Reshaping a minibinder against a phage tail terminator protein

The starting design is a 91-residue minibinder with three helices, and it lays the first of them across a phage tail terminator protein from Neisseriaceae. Every structure here is a computed model, and every effect on binding is a prediction that no experiment has checked.

Target sequence: MSLAMHDNMLAVYPHILERLRGVQGVKAVKEIGELAELVSQLREKRKTAPLDGAVYVVFGGAEIAGEAGKSRQIKQTLYFTFVLCRTYVSGNRSTLYDTGAVLTAIQSAFQGWDAGKDVAAGTFRRTASPPIEYNDGFAFYPIAFAVDVVTVNPV

Starting binder sequence: SDAEEQAYVTLFKLIGTYAYYMNRLRAEGYYERSGNKELYDKYAKKMDDAFEEFKKLAKDVTDLEEISKIAQEQIKTQDDIFDAYVEELAQ

Structure prediction before any mutation:
């Protein structure tokens, strides 16, 4: 019996989405794997979908971290960035403080989290994040993680 | 609204930025294992230069479809540079 990650390096991905949905202060979890599809979705939902409290999940790629079993086993490090969108009013310090609570909750949910040996070869760890970005009325807070997985070539 | 649309324009600018940061992290990982400073410096510079061009192209863009195209091109460019780095390292 093989582990799910042996056949799919992104087997952990549905577990990431589910875990984010359970974080206090995260009101929606969205995927942005295809930019053209995202543009279409945003325009359709612009009138009805709030941005505040949404987390956008960006898969940042993989890195080969090692090999074993005569190169049948390939260990890779996956990179994910979670982008929290919040309404922002310049000079409103309580909005930033409340945002800090949500970012801390995301960090607490993921740092050191073991998603299960079926889908990950270790725990999540915090990595360097891009800078915070502000726009008229909104702010984007990236928080990034890495996790290792192992794939196995079939015999 | 205009404010919501501009928030999404900013999100696409961030996506293009993330492509750069993530590929620099990937390249650093390969450098740590290979020790090949010359190749790493060459391709890190290519990534940096492409990112500076992306920042110039994206700076004043307010059109959602225009920024999504610019971000897609940046993602491809950064991925191609990284792939070229790994390919040349394998030689």
């Amino acid at each position: 019996m093989s582990l799910a990650m042996h056949d799919n390096m992104l087997a952990v991905y549905p577990h990431i989405l589910e875990r984010l949905r359970g974080v206090q202060g995260v009101k929606a979890v969205k995927e942005i794997g295809e930019l053209a599809e995202l543009v279409s979705q945003l325009r359709e939902k612009r009138k009805t979908a709030p941005l505040d409290g949404a987390v956008y999940v960006v898969f940042g790629g993989a890195e080969i971290a090692g090999e074993a079993g005569k190169s049948r086993q390939i260990k890779q490090t996956l990179y994910f960035t979670f982008v929290l969108c919040r309404t922002y009013v310049s000079g409103n310090r309580s909005t930033l403080y409340d945002t800090g609570a949500v970012l801390t909750a995301i960090q607490s949910a993921f740092q050191g989290w073991d998603a299960g040996k079926d889908v990950a070869a270790g725990t999540f760890r915090r990595t360097a994040s891009p800078p915070i970005e502000y726009n008229d009325g909104f702010a984007f807070y990236p928080i990034a993680f890495a996790v290792d997985v192992v794939t196995v070539n079939p015999v | 609204s205009d404010a919501e649309e501009q928030a999404y324009v900013t999100l696409f600018k961030l996506i293009g930025t993330y492509a750069y940061y993530m590929n620099r992290l990937r390249a650093e990982g390969y450098y740590e294992r290979s020790g090949n400073k010359e190749l790493y410096d060459k391709y890190a510079k290519k990534m940096d230069d492409a990112f500076e061009e992306f920042k110039k192209l994206a700076k004043d863009v307010t059109d959602l479809e225009e920024i999504s195209k610019i971000a897609q091109e940046q993602i491809k460019t950064q991925d191609d540079i990284f792939d070229a780095y790994v390919e040349e390292l394998a030689q």

Near the beginning of helix 1, binder A7, T10, L11 and L14 gather around target F140, while Y8, F12 and I15 meet a hydrophobic surface that includes the target helix bearing L35, L38, V39 and L42. Farther along, binder Y18 lies against target T81, V83, P130 and P142, and binder M22, L25 and R26 surround target Y79. Binder R33 reaches target E63 at the far end. Helix 3 adds contacts with target L35 and R43.

Each variant is made from the best design so far and ranked against it. Replacements always refer to binder residues.

The first variant, Y8N, ranks lower than the starting design. The tyrosine rests against target L42 and L51, and with asparagine the binder has no reliably modelled position on the target. A short polar amide is probably a poor substitute for a broad ring next to leucines.

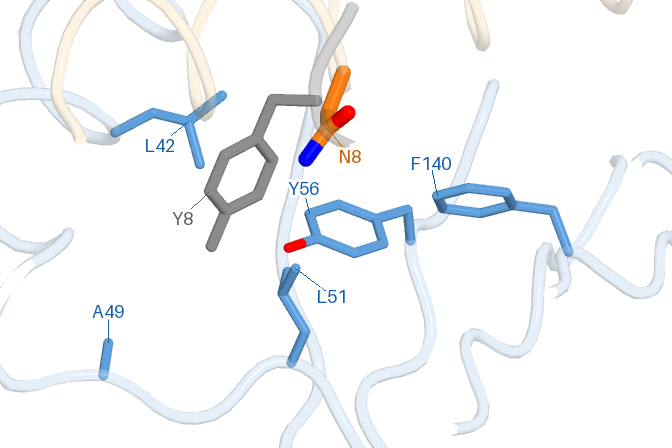
Y8N is overlaid on the earlier pose, with the old side chain gray, the new one orange and target L42, A49, L51, Y56 and F140 blue. In every panel, a dashed line is a polar contact in that particular model; some don't hold up in repeat predictions, and the text doesn't count them.

R33K also ranks lower. The arginine forms a salt bridge with target E63 and a hydrogen bond to the backbone of I64, whereas the lysine variant cannot be placed with confidence. Since both residues are positive, the result suggests that arginine's reach and its several hydrogen-bond donors matter beyond charge alone.

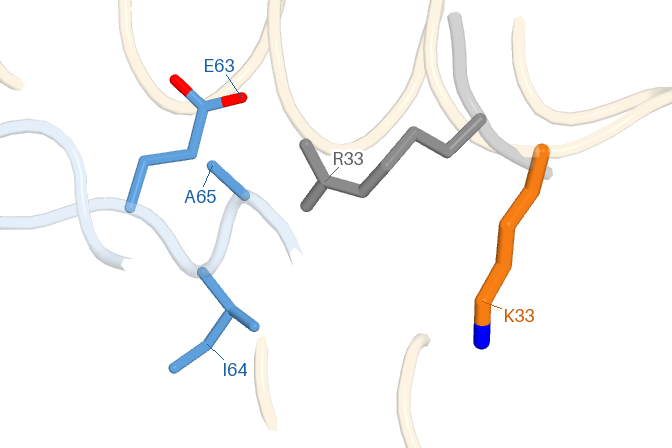
R33K is shown on the earlier pose beside target E63, I64 and A65.

With A7D/R33E/L64E, the design ranks lower and its placement is uncertain. Binder A7 sits against target F138 and F140, an unwelcoming setting for a carboxylate, and a glutamate at 33 would face the like charge of target E63. Binder L64 only grazes target V39, R43 and R46. Either of the first two replacements could explain the drop, but their effects cannot be separated.

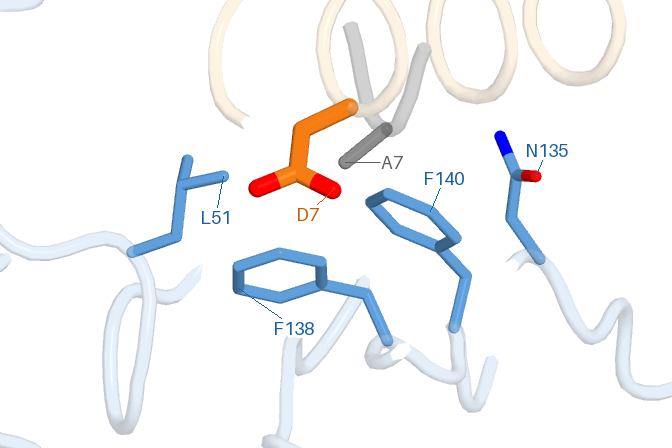
A7D is superimposed on the earlier pose near target L51, N135, F138 and F140.

S1D/E4R/E5K ranks below the starting design and yields no dependable complex. Originally, binder S1 has no lasting contact, E4 brushes target R46 and L51, and E5 forms a salt bridge with R46. Making both glutamates positive would remove that pairing and might repel the arginine.

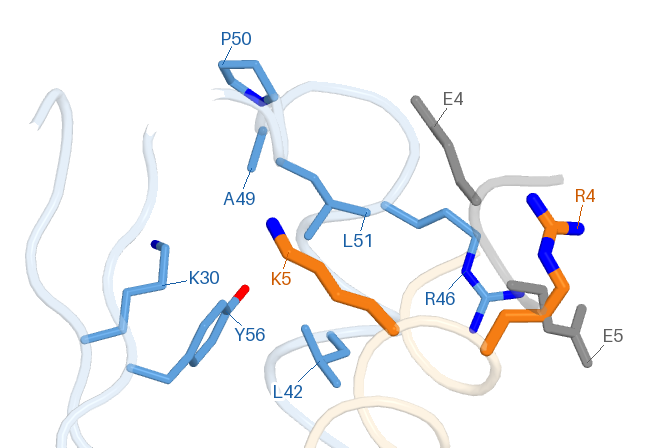
E4R and E5K appear on the earlier pose with target K30, L42, R46, A49, P50, L51 and Y56.

E4K alone ranks about the same and is not kept. The lysine settles against target A49, in place of the glutamate's glancing contacts. Elsewhere, binder Y18 leaves target V83 and P142, meets G60 and forms a hydrogen bond to T81. A positive charge at position 4 thus seems tolerable, which casts more suspicion on E5K in the previous variant.

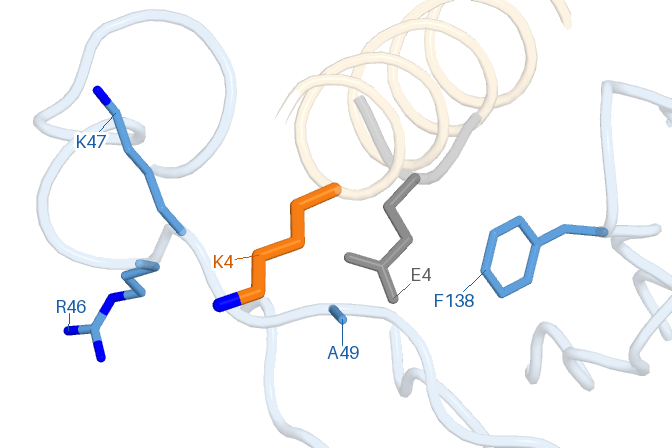
E4K is shown with target R46, K47, A49 and F138.

The variant A7Q/R33Q/E65Q ranks lower, with no convincing binding arrangement. Neutral glutamine cannot reproduce the salt bridges from binder R33 to target E63 or from binder E65 to target R43. At position 7 it also brings a longer, polar side chain toward target F138 and F140. Any of these could contribute.

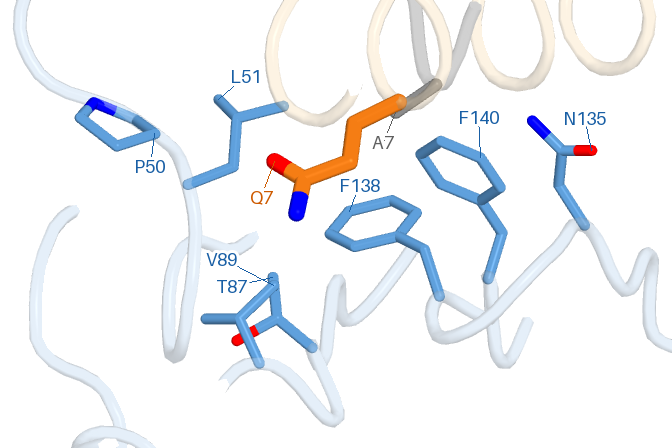
A7Q is shown among target P50, L51, T87, V89, N135, F138 and F140.

Combining M22S/R33W/L64D gives a lower rank and leaves the pose unresolved. Binder M22 covers target G60 and Y79, and because glycine has no side chain, a long nonpolar partner may fill space there that serine cannot. The variant also gives up the charge that pairs with target E63 and puts an acid at the lightly engaged position 64, so the cause remains open.

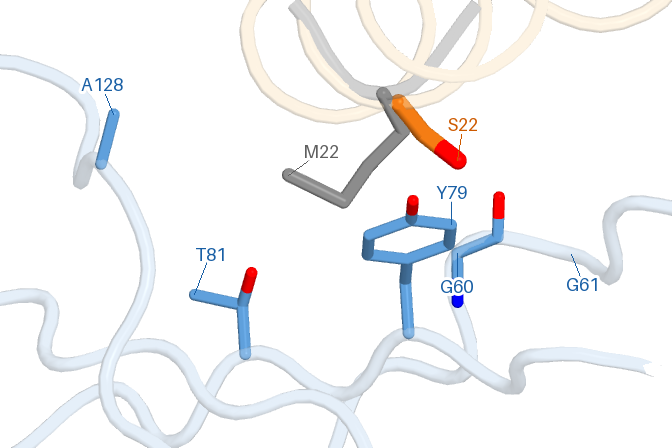
M22S is overlaid on the earlier pose with target G60, G61, Y79, T81 and A128.

E4M/R26I/Q72M likewise ranks lower, and its contacts cannot be read reliably. In the starting design, binder R26 lies along target Y79 and donates a hydrogen bond to the backbone of A62, Q72 touches target L35, and E4 is marginal. An isoleucine side chain cannot make that hydrogen bond, although nothing here singles it out as the cause.

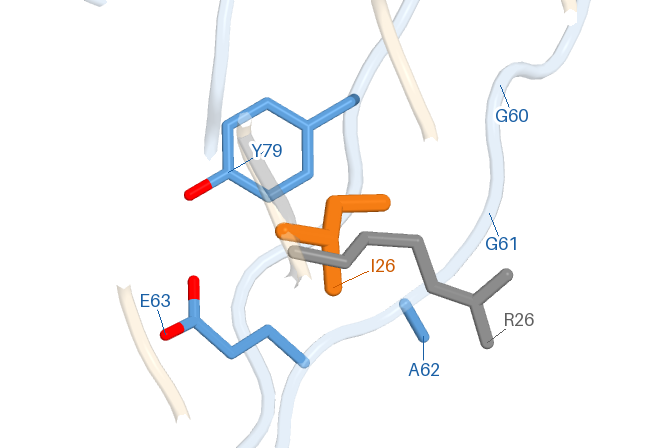
R26I is shown beside target G60, G61, A62, E63 and Y79.

Next, Y8T/L11F/L64Y ranks lower, again without a trustworthy pose. Threonine offers less surface than binder Y8 does to target L42 and L51. Phenylalanine may crowd the spot where binder L11 fits against target Y56 and F140, and tyrosine adds bulk at position 64. A poorer match of shapes is a plausible reading of the combined result.

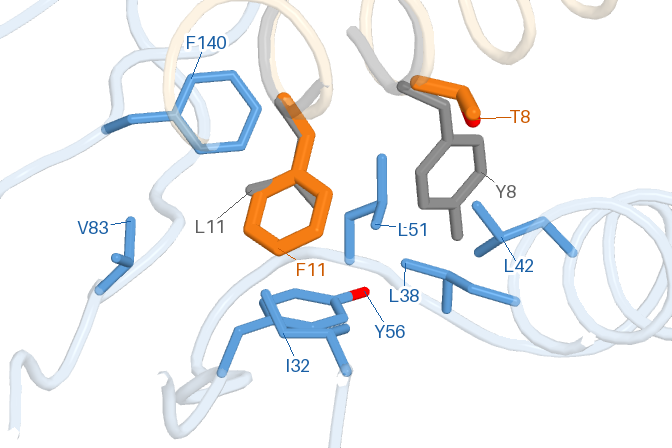
L11F and Y8T are set on the earlier pose with target I32, L38, L42, L51, Y56, V83 and F140.

The single replacement A7T ranks lower. Alanine's methyl group nestles against target F138 and F140, while the threonine variant finds no well-defined placement. Threonine is larger, partly polar and branched close to the backbone, so it may fit this spot poorly or make the helix less favorable.

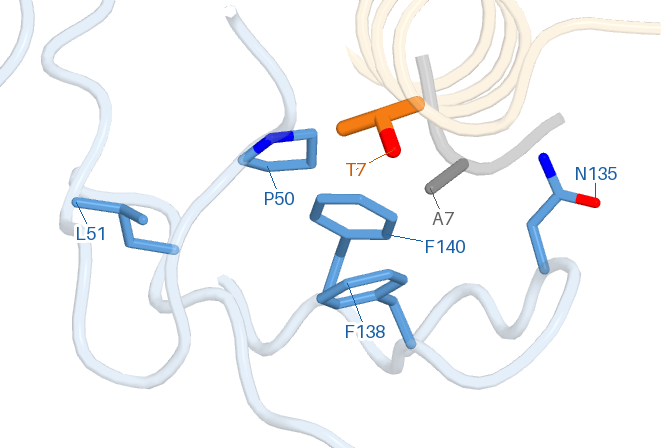
A7T is shown with target P50, L51, N135, F138 and F140.

F12L/A50S/S68A ranks lower too, leaving the starting design as the best so far. Binder F12 spans target L35, L38 and V39, S68 skims L35 and V39, and A50 in helix 2 has no persistent target contact. The variant's modelled complex is too uncertain to show whether the smaller side chain at 12 or the other replacements are responsible.

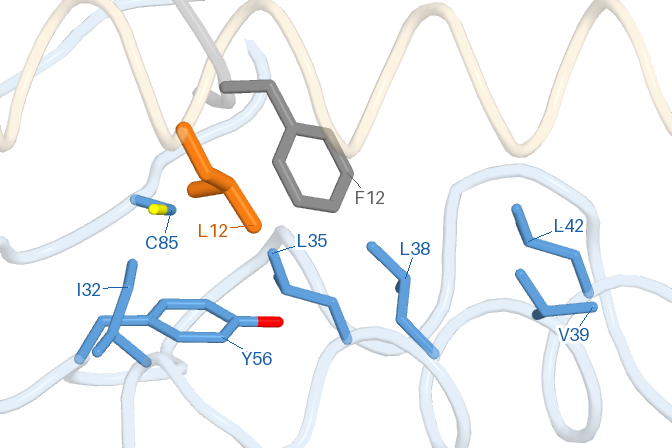
F12L is shown among target I32, L35, L38, V39, L42, Y56 and C85.

F54Y ranks higher and becomes the best design so far. Position 54 is in helix 2, and neither ring makes a steady contact with the target. The differences appear on helix 1, where binder L14 gains target V83, and Y18 trades V83 and P142 for contact with G60 and a hydrogen bond to T81. The added hydroxyl may act indirectly through the binder's fold. However, the same Y18 shift accompanies E4K without benefit, so the contacts do not fully explain the gain.

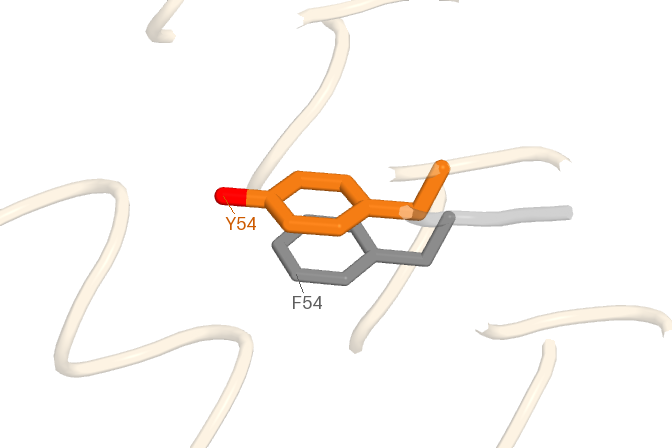
F54Y is shown with no target residue near enough to draw.

Built on that design, A3K/F12L/Y18I ranks far higher, and all three replacements are carried forward. Binder I18 keeps the tyrosine's contacts with target V58, T81 and P130, but loses G60 and the hydrogen bonds. L12 retains only target L35, K3 lightly brushes target N135, D136 and F138, and binder A7 gains contact with F140. A large gain despite lost contacts suggests that fit matters, perhaps because a smaller residue at 18 lets the helix seat more comfortably. This variant alone cannot assign the credit.

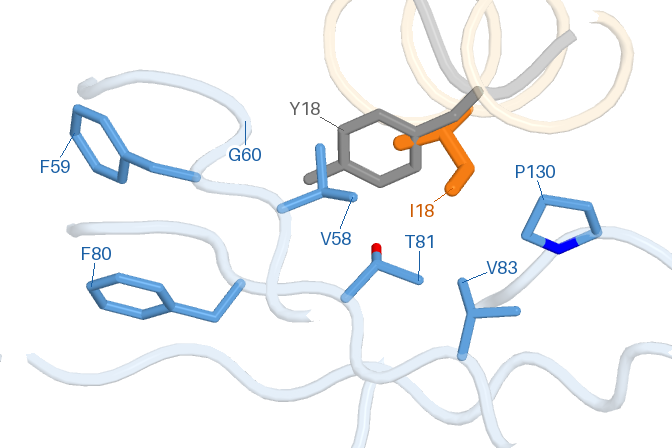
Y18I is shown with target V58, F59, G60, F80, T81, V83 and P130.

L12F/I18N/R26K ranks higher still and takes over as the best design so far. The restored F12 again reaches target L38 and V39 as well as L35. Binder N18 gives up target V58 but stays against T81 and P130, and its amide forms a hydrogen bond to T81. K26 loses the hydrogen bond to the backbone of target A62 while still lying against A62, E63 and Y79, and binder L14 gains target F140. Wider hydrophobic coverage and a compact polar partner for T81 may both help, though the replacements are judged only together.

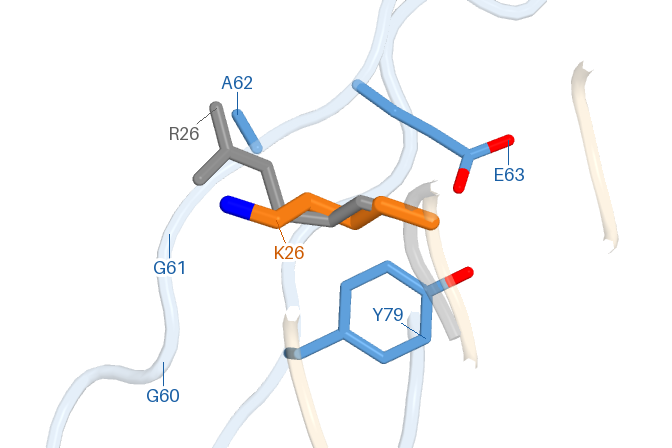
R26K is shown next to target G60, G61, A62, E63 and Y79.

Against this design, L64G ranks far lower. Binder L64, peripheral at the start, now rests on target V39 and L42, and the glycine variant has no reliable pose. Glycine removes that hydrophobic surface and may also loosen the beginning of helix 3.

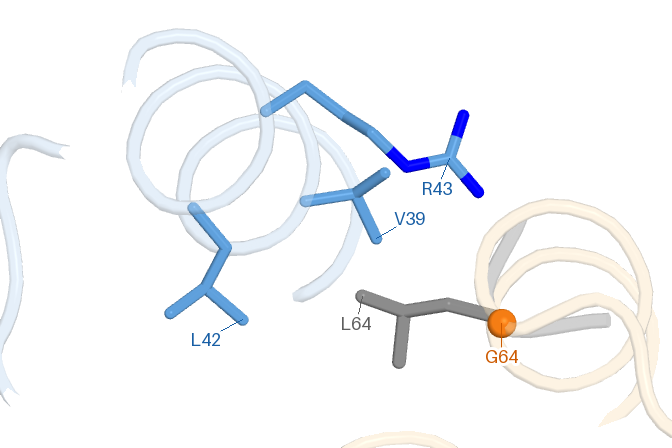
L64G is overlaid on the earlier pose beside target V39, L42 and R43.

Q78M ranks far lower as well, and the binder's placement becomes uncertain. Binder Q78 lies in helix 3 without any sustained target contact, so the interface offers no direct explanation. An effect on how the binder's own helices fit together is one possibility.

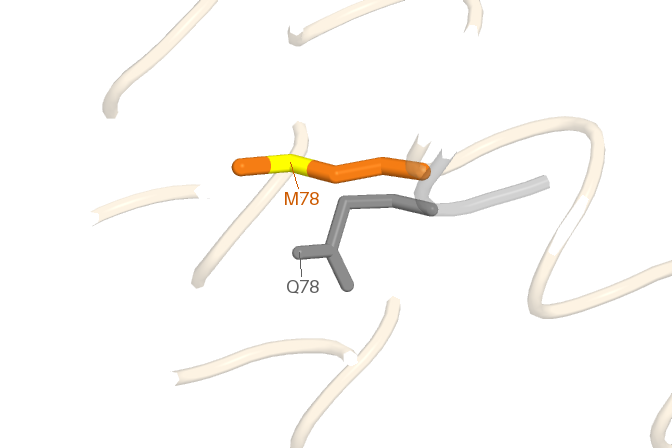
Q78M is shown on the earlier pose, with no target residue close enough to include.

N18Y, which returns the original tyrosine, ranks far lower. The asparagine sits against target T81 and P130, whereas the tyrosine variant cannot be confidently positioned. This comparison isolates position 18 and shows a strong predicted preference for asparagine over tyrosine in this background. Because tyrosine also forms a hydrogen bond to T81 in earlier designs, and isoleucine is accepted without one, bulk is a likelier problem than hydrogen bonding.

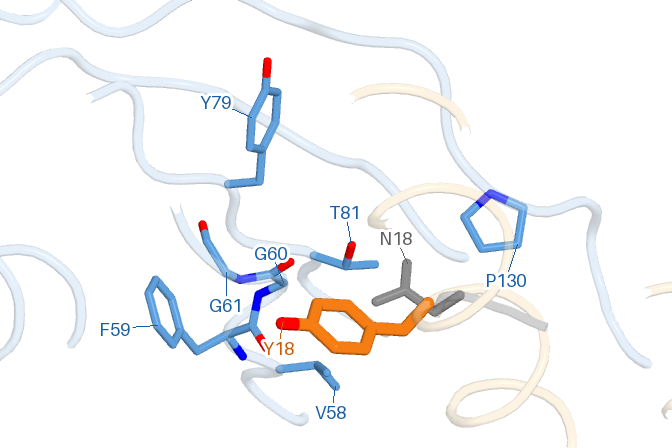
N18Y is superimposed on the earlier pose with target V58, F59, G60, G61, Y79, T81 and P130.

E5F/M22G/R33G ranks far below the best design so far. Binder E5, which by now pairs with target R43, gives way to a phenylalanine that only grazes L42. G22 loses the methionine's contacts with target G60 and Y79, and G33 loses the salt bridge to E63, the hydrogen bond to the I64 backbone and the contact with A65. These losses, together with flexible glycines in the main binding helix, probably account for the drop.

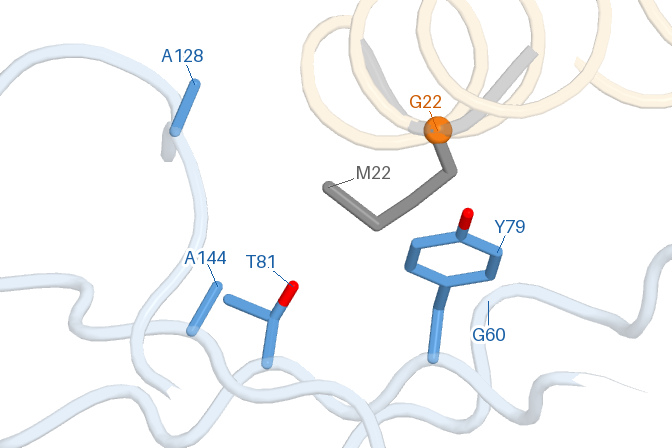
M22G is shown with target G60, Y79, T81, A128 and A144.

The best design overall is the one produced by L12F/I18N/R26K. It differs from the start by A3K/Y18N/R26K/F54Y, with position 12 back to phenylalanine. It ranks far higher than the starting design, and its interface is predicted with confidence.

Final binder sequence: SDKEEQAYVTLFKLIGTNAYYMNRLKAEGYYERSGNKELYDKYAKKMDDAFEEYKKLAKDVTDLEEISKIAQEQIKTQDDIFDAYVEELAQ

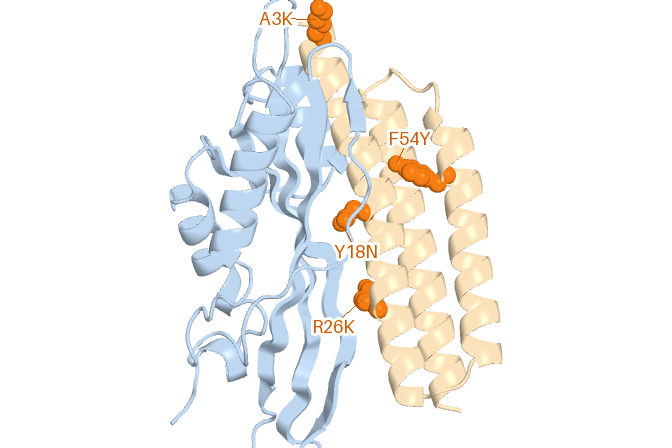
The final complex shows the target in pale blue and the binder in pale orange, with side chains that differ from the start as orange spheres.

For this target, the predictions favor a long helix with a closely fitted, largely hydrophobic face. That means a small alanine at binder position 7 against target F138 and F140, tyrosine at 8 beside target L42, and leucines at 11 and 14 over target V83 and F140. Phenylalanine at 12 covers target L35, L38 and V39, although leucine also appears in a high-ranking design. Position 18 favors a compact side chain near target T81 and P130, with asparagine in the best design. Beyond it, the favored design has methionine at 22 and lysine at 26 against target Y79, and arginine at 33 to engage target E63 and the I64 backbone.

Around that face, the predictions support leucine at binder position 64 against target V39 and L42, and the best design offers the acidic E5 and D63 to target R43. Tyrosine at 54 and glutamine at 78 are preferred even without steady target contact. The changes to avoid are larger or polar residues at 7, small ones at 8, a return to tyrosine at 18, loss of the arginine at 33 even to lysine, and glycine where a helical side chain rests on the target.